# Nanobody design against a Microbulbifer DUF3853 family protein

The binder covered a mostly helical surface of this Microbulbifer DUF3853 family protein, where charged side chains lie among hydrophobic ones.

Target sequence: MRPINQKQPINPQFLYRASECARLFGVSLTTWWRWSSSGKTKRGVRLAPRIIVWEGEYLLELKHKLITCEEDC

Starting nanobody: QVQLQESGGGLVQAGGSLKLSCTASGLTSSIWALGWFRQIARKKREFVASIGRYSGYTNYLDSVKGRFIISRDDAKNTLYLQMNSLKPEDTAVYYCAAATSYYSKSSEEAYDYWGQGTQVTVSS

Here is the predicted structure of the unmutated complex.
């Protein structure tokens, strides 16, 4: 049985929905939306009325920043 | 205070190579990316290349892809642009820049800190 891999690589060329972002960062969907609304992460890009996405390049940079920064992240 | 200083510009023949350097000081955790832009006289500044501050992921203007290589040396706080197979159309003032917000890595509005520029002239 393969373990669930919660550390899937972020593809910088993809666009990710909020649920996918939450999974990539190991947080609940509610937490991801709270981060976005509070400014911990940038707001998503609205492609259509019910479609909000985050760029993979941003998510990759954010993940590396959070691992590296102790006080500001 | 973030300060950026370019060097390495000059005159080179078409087909030649040149390596630009940008010494950076005062980089804070709020810097998301470093990049190179160029400006041909009386035209808007054009994105050339960027590198992610933490990830090292690179982006290039399509017309320079395969010819230019952006890199950095964190120990020296120095950003580089290796320019190969230079063409007369590459003639421009080249600027080093640092971005504090992530809206678009190829848009100059994302970059808040700029060097003074270094002239690159490619002759035929």
């Amino acid at each position: 049985m393969r373990p669930i891999n919660q550390k899937q690589p972020i593809n910088p060329q993809f666009l990710y929905r909020a649920s996918e972002c939450a999974r990539l960062f190991g947080v609940s969907l509610t937490t991801w939306w709270r981060w976005s609304s509070s400014g911990k992460t940038k707001r998503g890009v609205r492609l259509a009325p019910r479609i909000i996405v985050w760029e993979g390049e941003y998510l990759l940079e954010l993940k590396h920043k959070l691992i590296t920064c102790e006080e500001d992240c | 205070q973030v300060q950026l200083q370019e060097s390495g510009g000059g005159l080179v023949q078409a087909g030649g190579s040149l390596k630009l350097s940008c010494t950076a000081s005062g980089l804070t955790s709020s810097i998301w990316a470093l990049g190179w832009f160029r400006q041909i006289a009386r035209k808007k500044r054009e994105f050339v290349a960027s590198i992610g501050r933490y990830s090292g992921y690179t982006n290039y203007l399509d017309s320079v892809k395969g010819r230019f290589i952006i890199s950095r040396d964190d120990a020296k706080n120095t950003l580089y642009l290796q320019m190969n197979s230079l063409k007369p159309e590459d003639t421009a003032v080249y600027y080093c820049a640092a971005a504090t917000s992530y809206y678009s890595k190829s848009s100059e509005e994302a970059y808040d800190y700029w060097g003074q520029g270094t002239q690159v002239t490619v002759s035929s």

Numbering is sequential along each chain, with no antibody scheme. The covered surface ran from target E57 to C69 and included the loop residue P12. No experiment stands behind these structures or outcomes; all are predictions. Each round altered the baseline, the best design so far.

## 1. W32F and E108A

Binder W32, in CDR1, packed against target Y58, E61, L62 and K65; E108, in CDR3, made no lasting contact. The binder bearing W32F and E108A was predicted to perform about like the baseline, which stayed. F32 lost only L62 and A108 remained free, suggesting that a smaller ring sufficed.

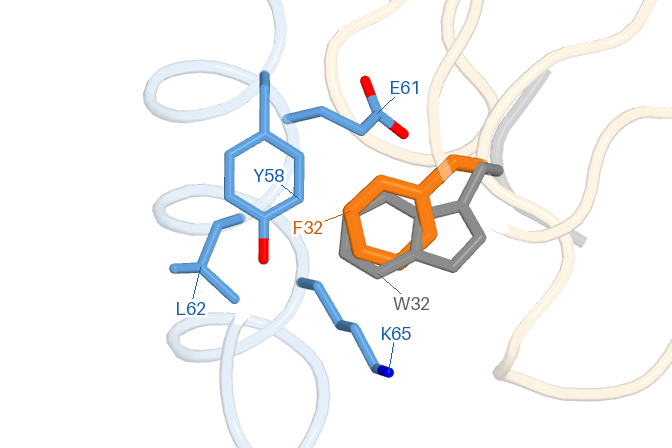
W32F beside target Y58, E61, L62 and K65, with the old side chain gray, the new orange and target residues blue. Throughout, dashed lines are the polar contacts of just the one model drawn; the text counts only contacts that most of the models share.

## 2. S30A and Y57I

Binder Y57, in CDR2, rested on target P12, E57 and L60; S30, in CDR1, had no steady partner. Carrying S30A and Y57I, the binder was expected to attach less firmly. I57 reached only L60, and binder S29 and Y54 also lost contacts, although K105 gained a salt bridge to target E61. Isoleucine's shorter reach may have contributed.

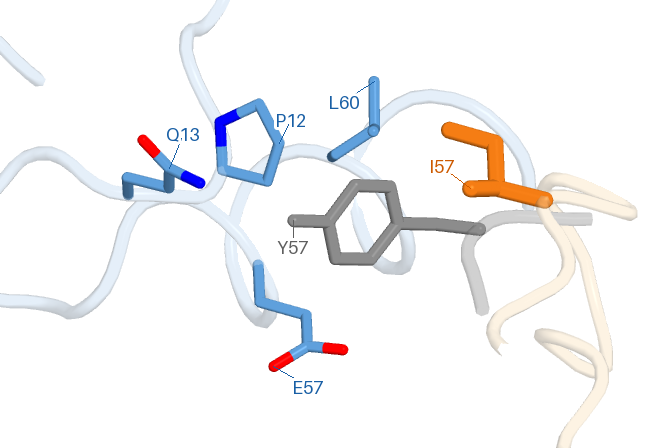
Y57I with target P12, Q13, E57 and L60.

## 3. Y54W and N59K

In CDR2, Y54 lay along target E61, H64, K65, T68 and C69, while N59 hydrogen-bonded to target E57. Variant Y54W/N59K showed a predicted gain in affinity and became the baseline. W54 stopped packing on E61 but kept its backbone hydrogen bond there. K59 formed a salt bridge with E57, a plausible benefit of pairing opposite charges.

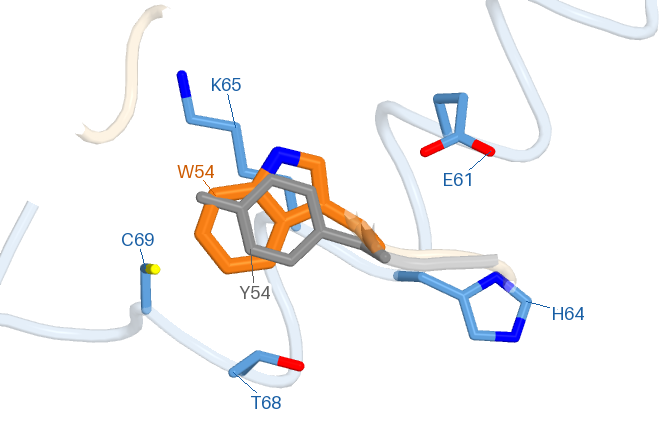
Y54W with target E61, H64, K65, T68 and C69.

## 4. G52F and R53Y

In CDR2, G52 only grazed target E61, to which R53 made a backbone hydrogen bond. The binder bearing G52F and R53Y was predicted to outperform the baseline and replaced it. F52 packed against target E57 and E61, probably filling space that glycine left empty. Y53 kept the backbone bond, while binder W32 lost target K65.

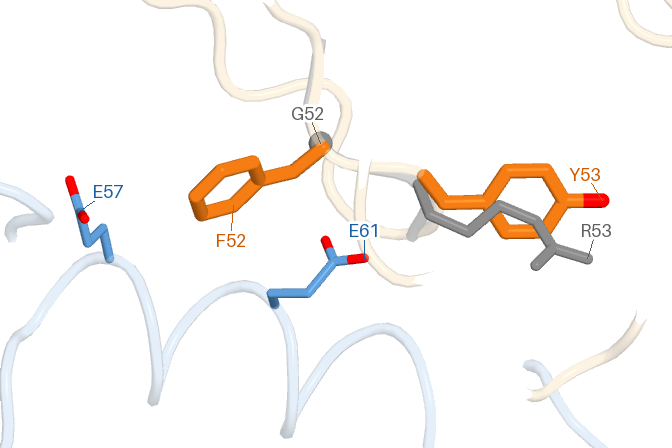
G52F and R53Y with target E57 and E61.

## 5. Y53L and Y102A

Binder Y53 made that backbone bond; Y102, in CDR3, packed against target K42, E55, E57 and Y58 and hydrogen-bonded to E57. Carrying Y53L and Y102A, the binder was expected to attach far less firmly. No reliable pose emerged. Losing the broad tyrosine ring at 102 seemed the likelier cause.

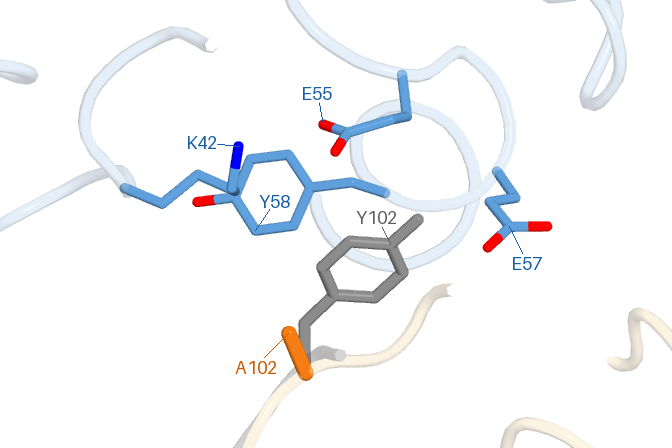
Y102A, laid onto the earlier pose, with target K42, E55, E57 and Y58.

## 6. F52W and K59L

Binder F52 rested on target E57 and E61, and K59 paired with E57. Variant F52W/K59L showed a large predicted loss in affinity. W52 still packed on E61 and hydrogen-bonded to E57, but L59 found no partner and binder Y102 lost its bond to E57. Binder K105 took up a salt bridge with E57, apparently without making up for the lost charge and bulkier ring.

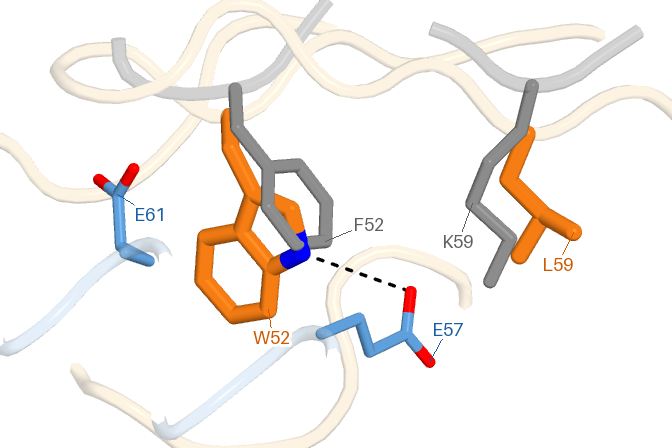
F52W and K59L with target E57 and E61.

## 7. F52L and S104T

Binder F52 covered target E57 and E61; S104, in CDR3, brushed target E55 and E57. The binder bearing F52L and S104T was predicted to underperform the baseline. L52 touched both of its predecessor's partners and T104 hydrogen-bonded to E55, but binder Y102 lost its bond to E57. Leucine may have fitted less well than a flat ring.

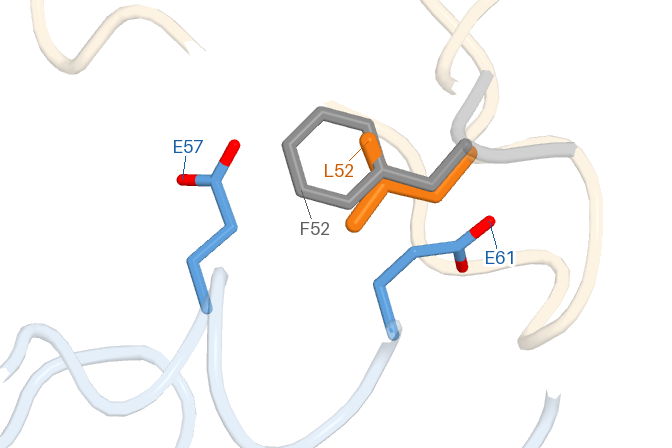
F52L with target E57 and E61.

## 8. Y57T and K59Y

Binder Y57 packed against target P12 and E57, beside the salt bridge from K59. Carrying Y57T and K59Y, the binder was expected to attach much more weakly. T57 merely grazed target L60, and Y59 offered E57 packing and a neutral hydrogen bond. Lost coverage and lost charge could both have mattered, even with binder K105 again pairing with E57.

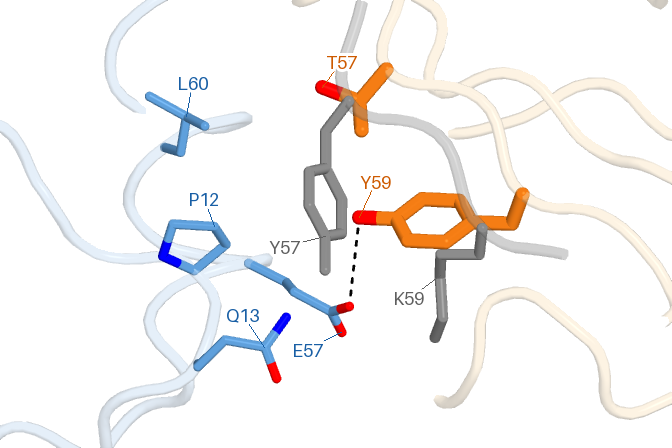
Y57T and K59Y with target P12, Q13, E57 and L60.

## 9. F52N and W54D

Binder F52 covered target E57 and E61, and W54 lay along the helix from E61 to C69. Variant F52N/W54D showed a steep predicted loss in affinity. Its placement was uncertain. Small polar groups probably could not replace the rings, and aspartate may have been repelled by E61.

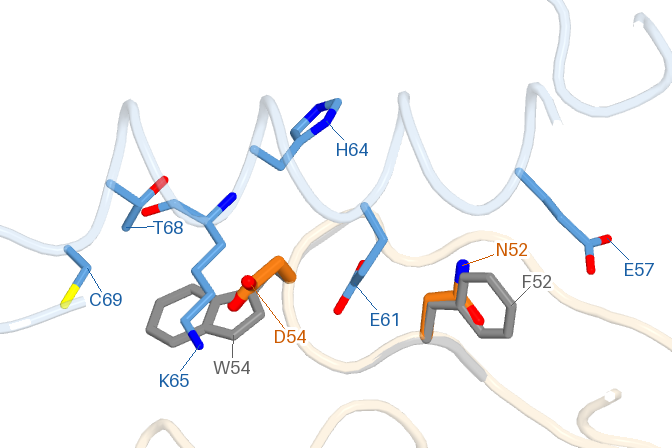
W54D and F52N, laid onto the earlier pose, with target E57, E61, H64, K65, T68 and C69.

## 10. F52S and Y53K

Binder F52 packed on target E57 and E61, while Y53 bound E61 through a backbone hydrogen bond. The binder bearing F52S and Y53K was predicted to fall far below the baseline. K53 preserved that bond, but S52 scarcely reached E61, pointing to lost packing at 52 as the likely cost.

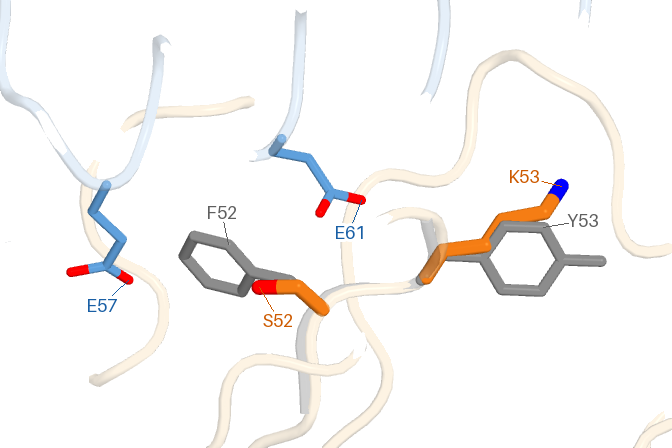
F52S and Y53K with target E57 and E61.

## 11. S29G and Y57F

Binder S29, in CDR1, made a backbone hydrogen bond to target K65; Y57 rested on target P12 and E57. Carrying S29G and Y57F, the binder was expected to attach far less firmly. Both new residues kept those contacts, leaving the result unexplained. Glycine's flexibility or the missing tyrosine hydroxyl might have been responsible.

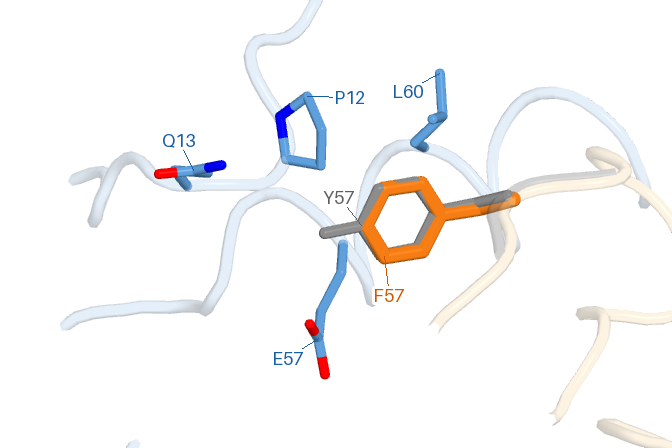
Y57F with target P12, Q13, E57 and L60.

## 12. W32F and W54Y

Binder W32 touched target Y58, E61 and L62; W54 spanned target E61 to C69. Variant W32F/W54Y showed a predicted gain in affinity and became the baseline. F32 gave up L62 and Y54 kept all of tryptophan's partners, so the contacts offered no clear explanation. The return to tyrosine hinted that K59 had driven round 3, though no variant isolated it.

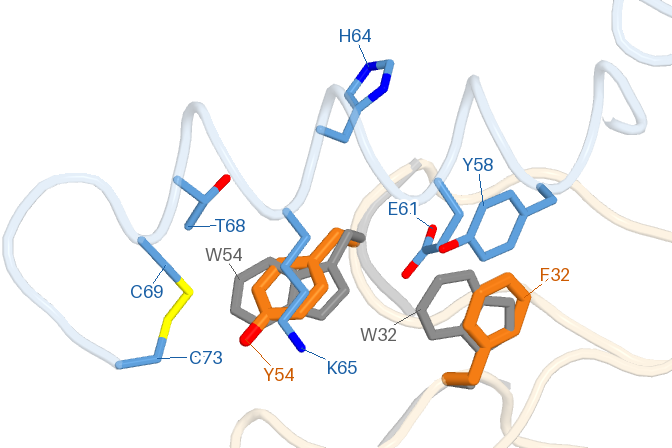
W54Y and W32F with target Y58, E61, H64, K65, T68, C69 and C73.

## 13. F32Y and S55G

Binder F32 packed on target Y58 and E61. S55, in CDR2, touched target L60, E61 and H64, hydrogen-bonding to E61 through side chain and backbone. The binder bearing F32Y and S55G was predicted to underperform the baseline badly. It had no dependable pose. Glycine removed the hydroxyl that probably anchored E61, although the added hydroxyl at 32 could also have interfered.

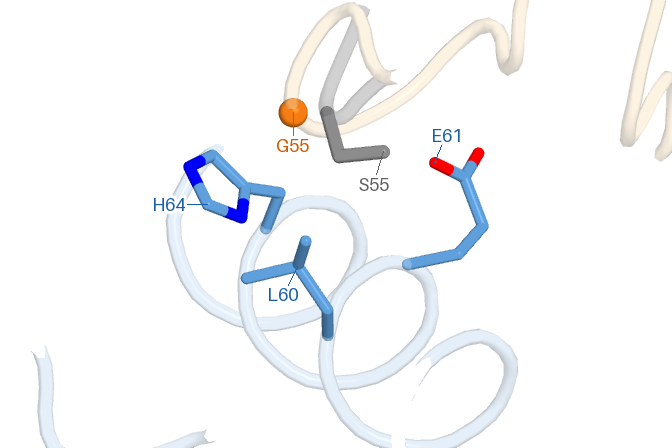
S55G, laid onto the earlier pose, with target L60, E61 and H64.

## 14. K59A and Y102I

Binder K59 and Y102 both engaged target E57, with Y102 also covering target K42, E55 and Y58. Carrying K59A and Y102I, the binder was expected to attach much more weakly. No trustworthy pose was found, plausibly because neither new side chain could offer E57 a charge or hydrogen bond.

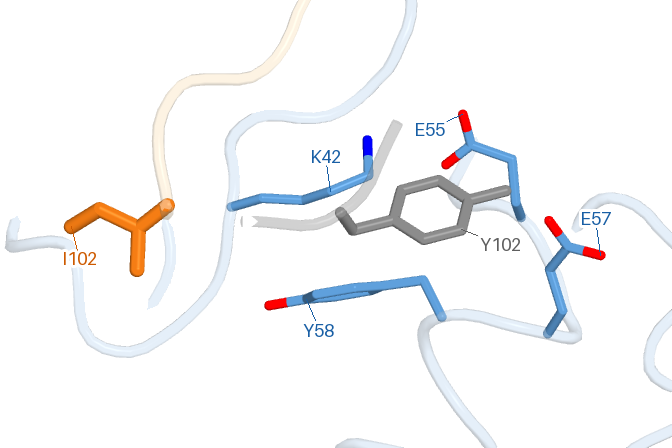
Y102I, laid onto the earlier pose, with target K42, E55, E57 and Y58.

## 15. F52P and Y54G

Binder F52 and Y54 together covered the target helix from E57 to C69. Variant F52P/Y54G showed a large predicted loss in affinity. The pose was unresolved. Both aromatic rings were gone, and proline and glycine may also have reshaped CDR2.

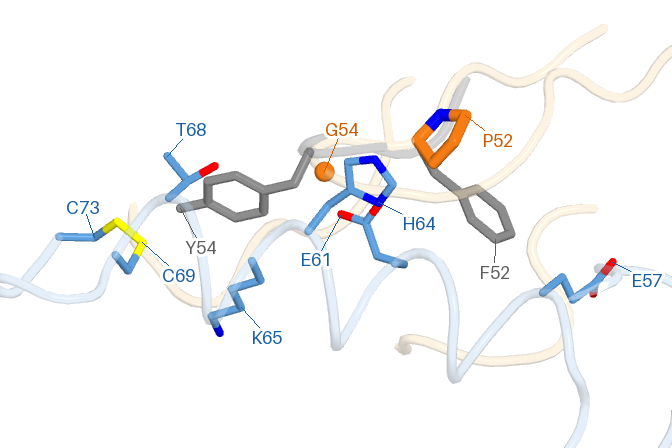
Y54G and F52P, laid onto the earlier pose, with target E57, E61, H64, K65, T68, C69 and C73.

## 16. Y54H and Y57I

Binder Y54 stretched from target E61 to C69, and Y57 touched target P12, E57 and L60. The binder bearing Y54H and Y57I was predicted to perform far worse than the baseline. H54 lost T68 and C69, I57 kept only E57, and binder Y53 lost its backbone bond to E61. Both replacements were probably too short.

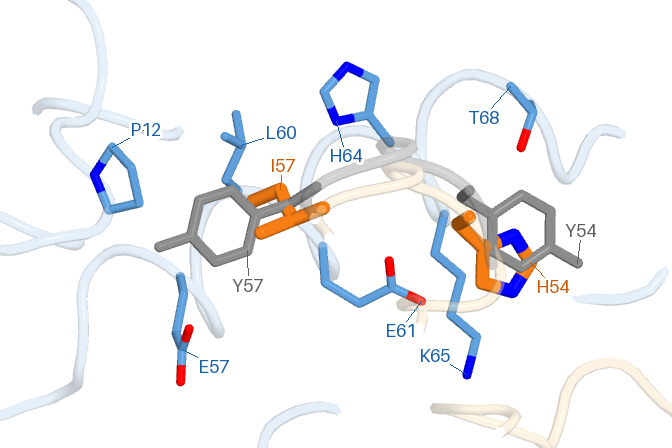
Y54H and Y57I with target P12, E57, L60, E61, H64, K65 and T68.

## What the predictions favor

The best design came from round 12 and carried W32F, G52F, R53Y and N59K. It was predicted to bind far better than the starting nanobody, with a confidently modelled interface.

Final nanobody: QVQLQESGGGLVQAGGSLKLSCTASGLTSSIFALGWFRQIARKKREFVASIFYYSGYTKYLDSVKGRFIISRDDAKNTLYLQMNSLKPEDTAVYYCAAATSYYSKSSEEAYDYWGQGTQVTVSS

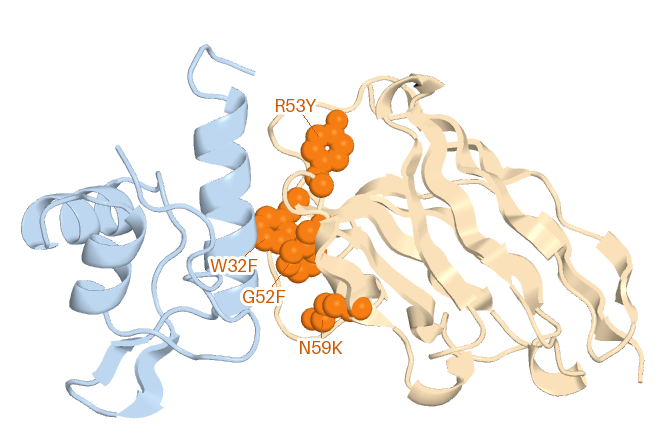
The final complex, with the target pale blue, the binder pale orange and side chains that differ from the start as orange spheres.

Substitutions came in pairs, so individual preferences remain inferences. The predictions favor a binder centred on target E57 and E61. For E57, that means a positive lysine at binder position 59 and a hydrogen-bonding tyrosine at 102. For E61, it means serine at 55 and backbone bonds from 53 to 55.

Around these, the models prefer aromatic rings: phenylalanine at 52 over both glutamates, phenylalanine or tryptophan at 32 against target Y58, tyrosine or tryptophan at 54 reaching target T68 and C69, and tyrosine at 57 against target P12. They argue against shrinking the rings at 52, 54, 57 and 102, enlarging 52 to tryptophan, removing the charge at 59, or introducing glycine at 29 or 55.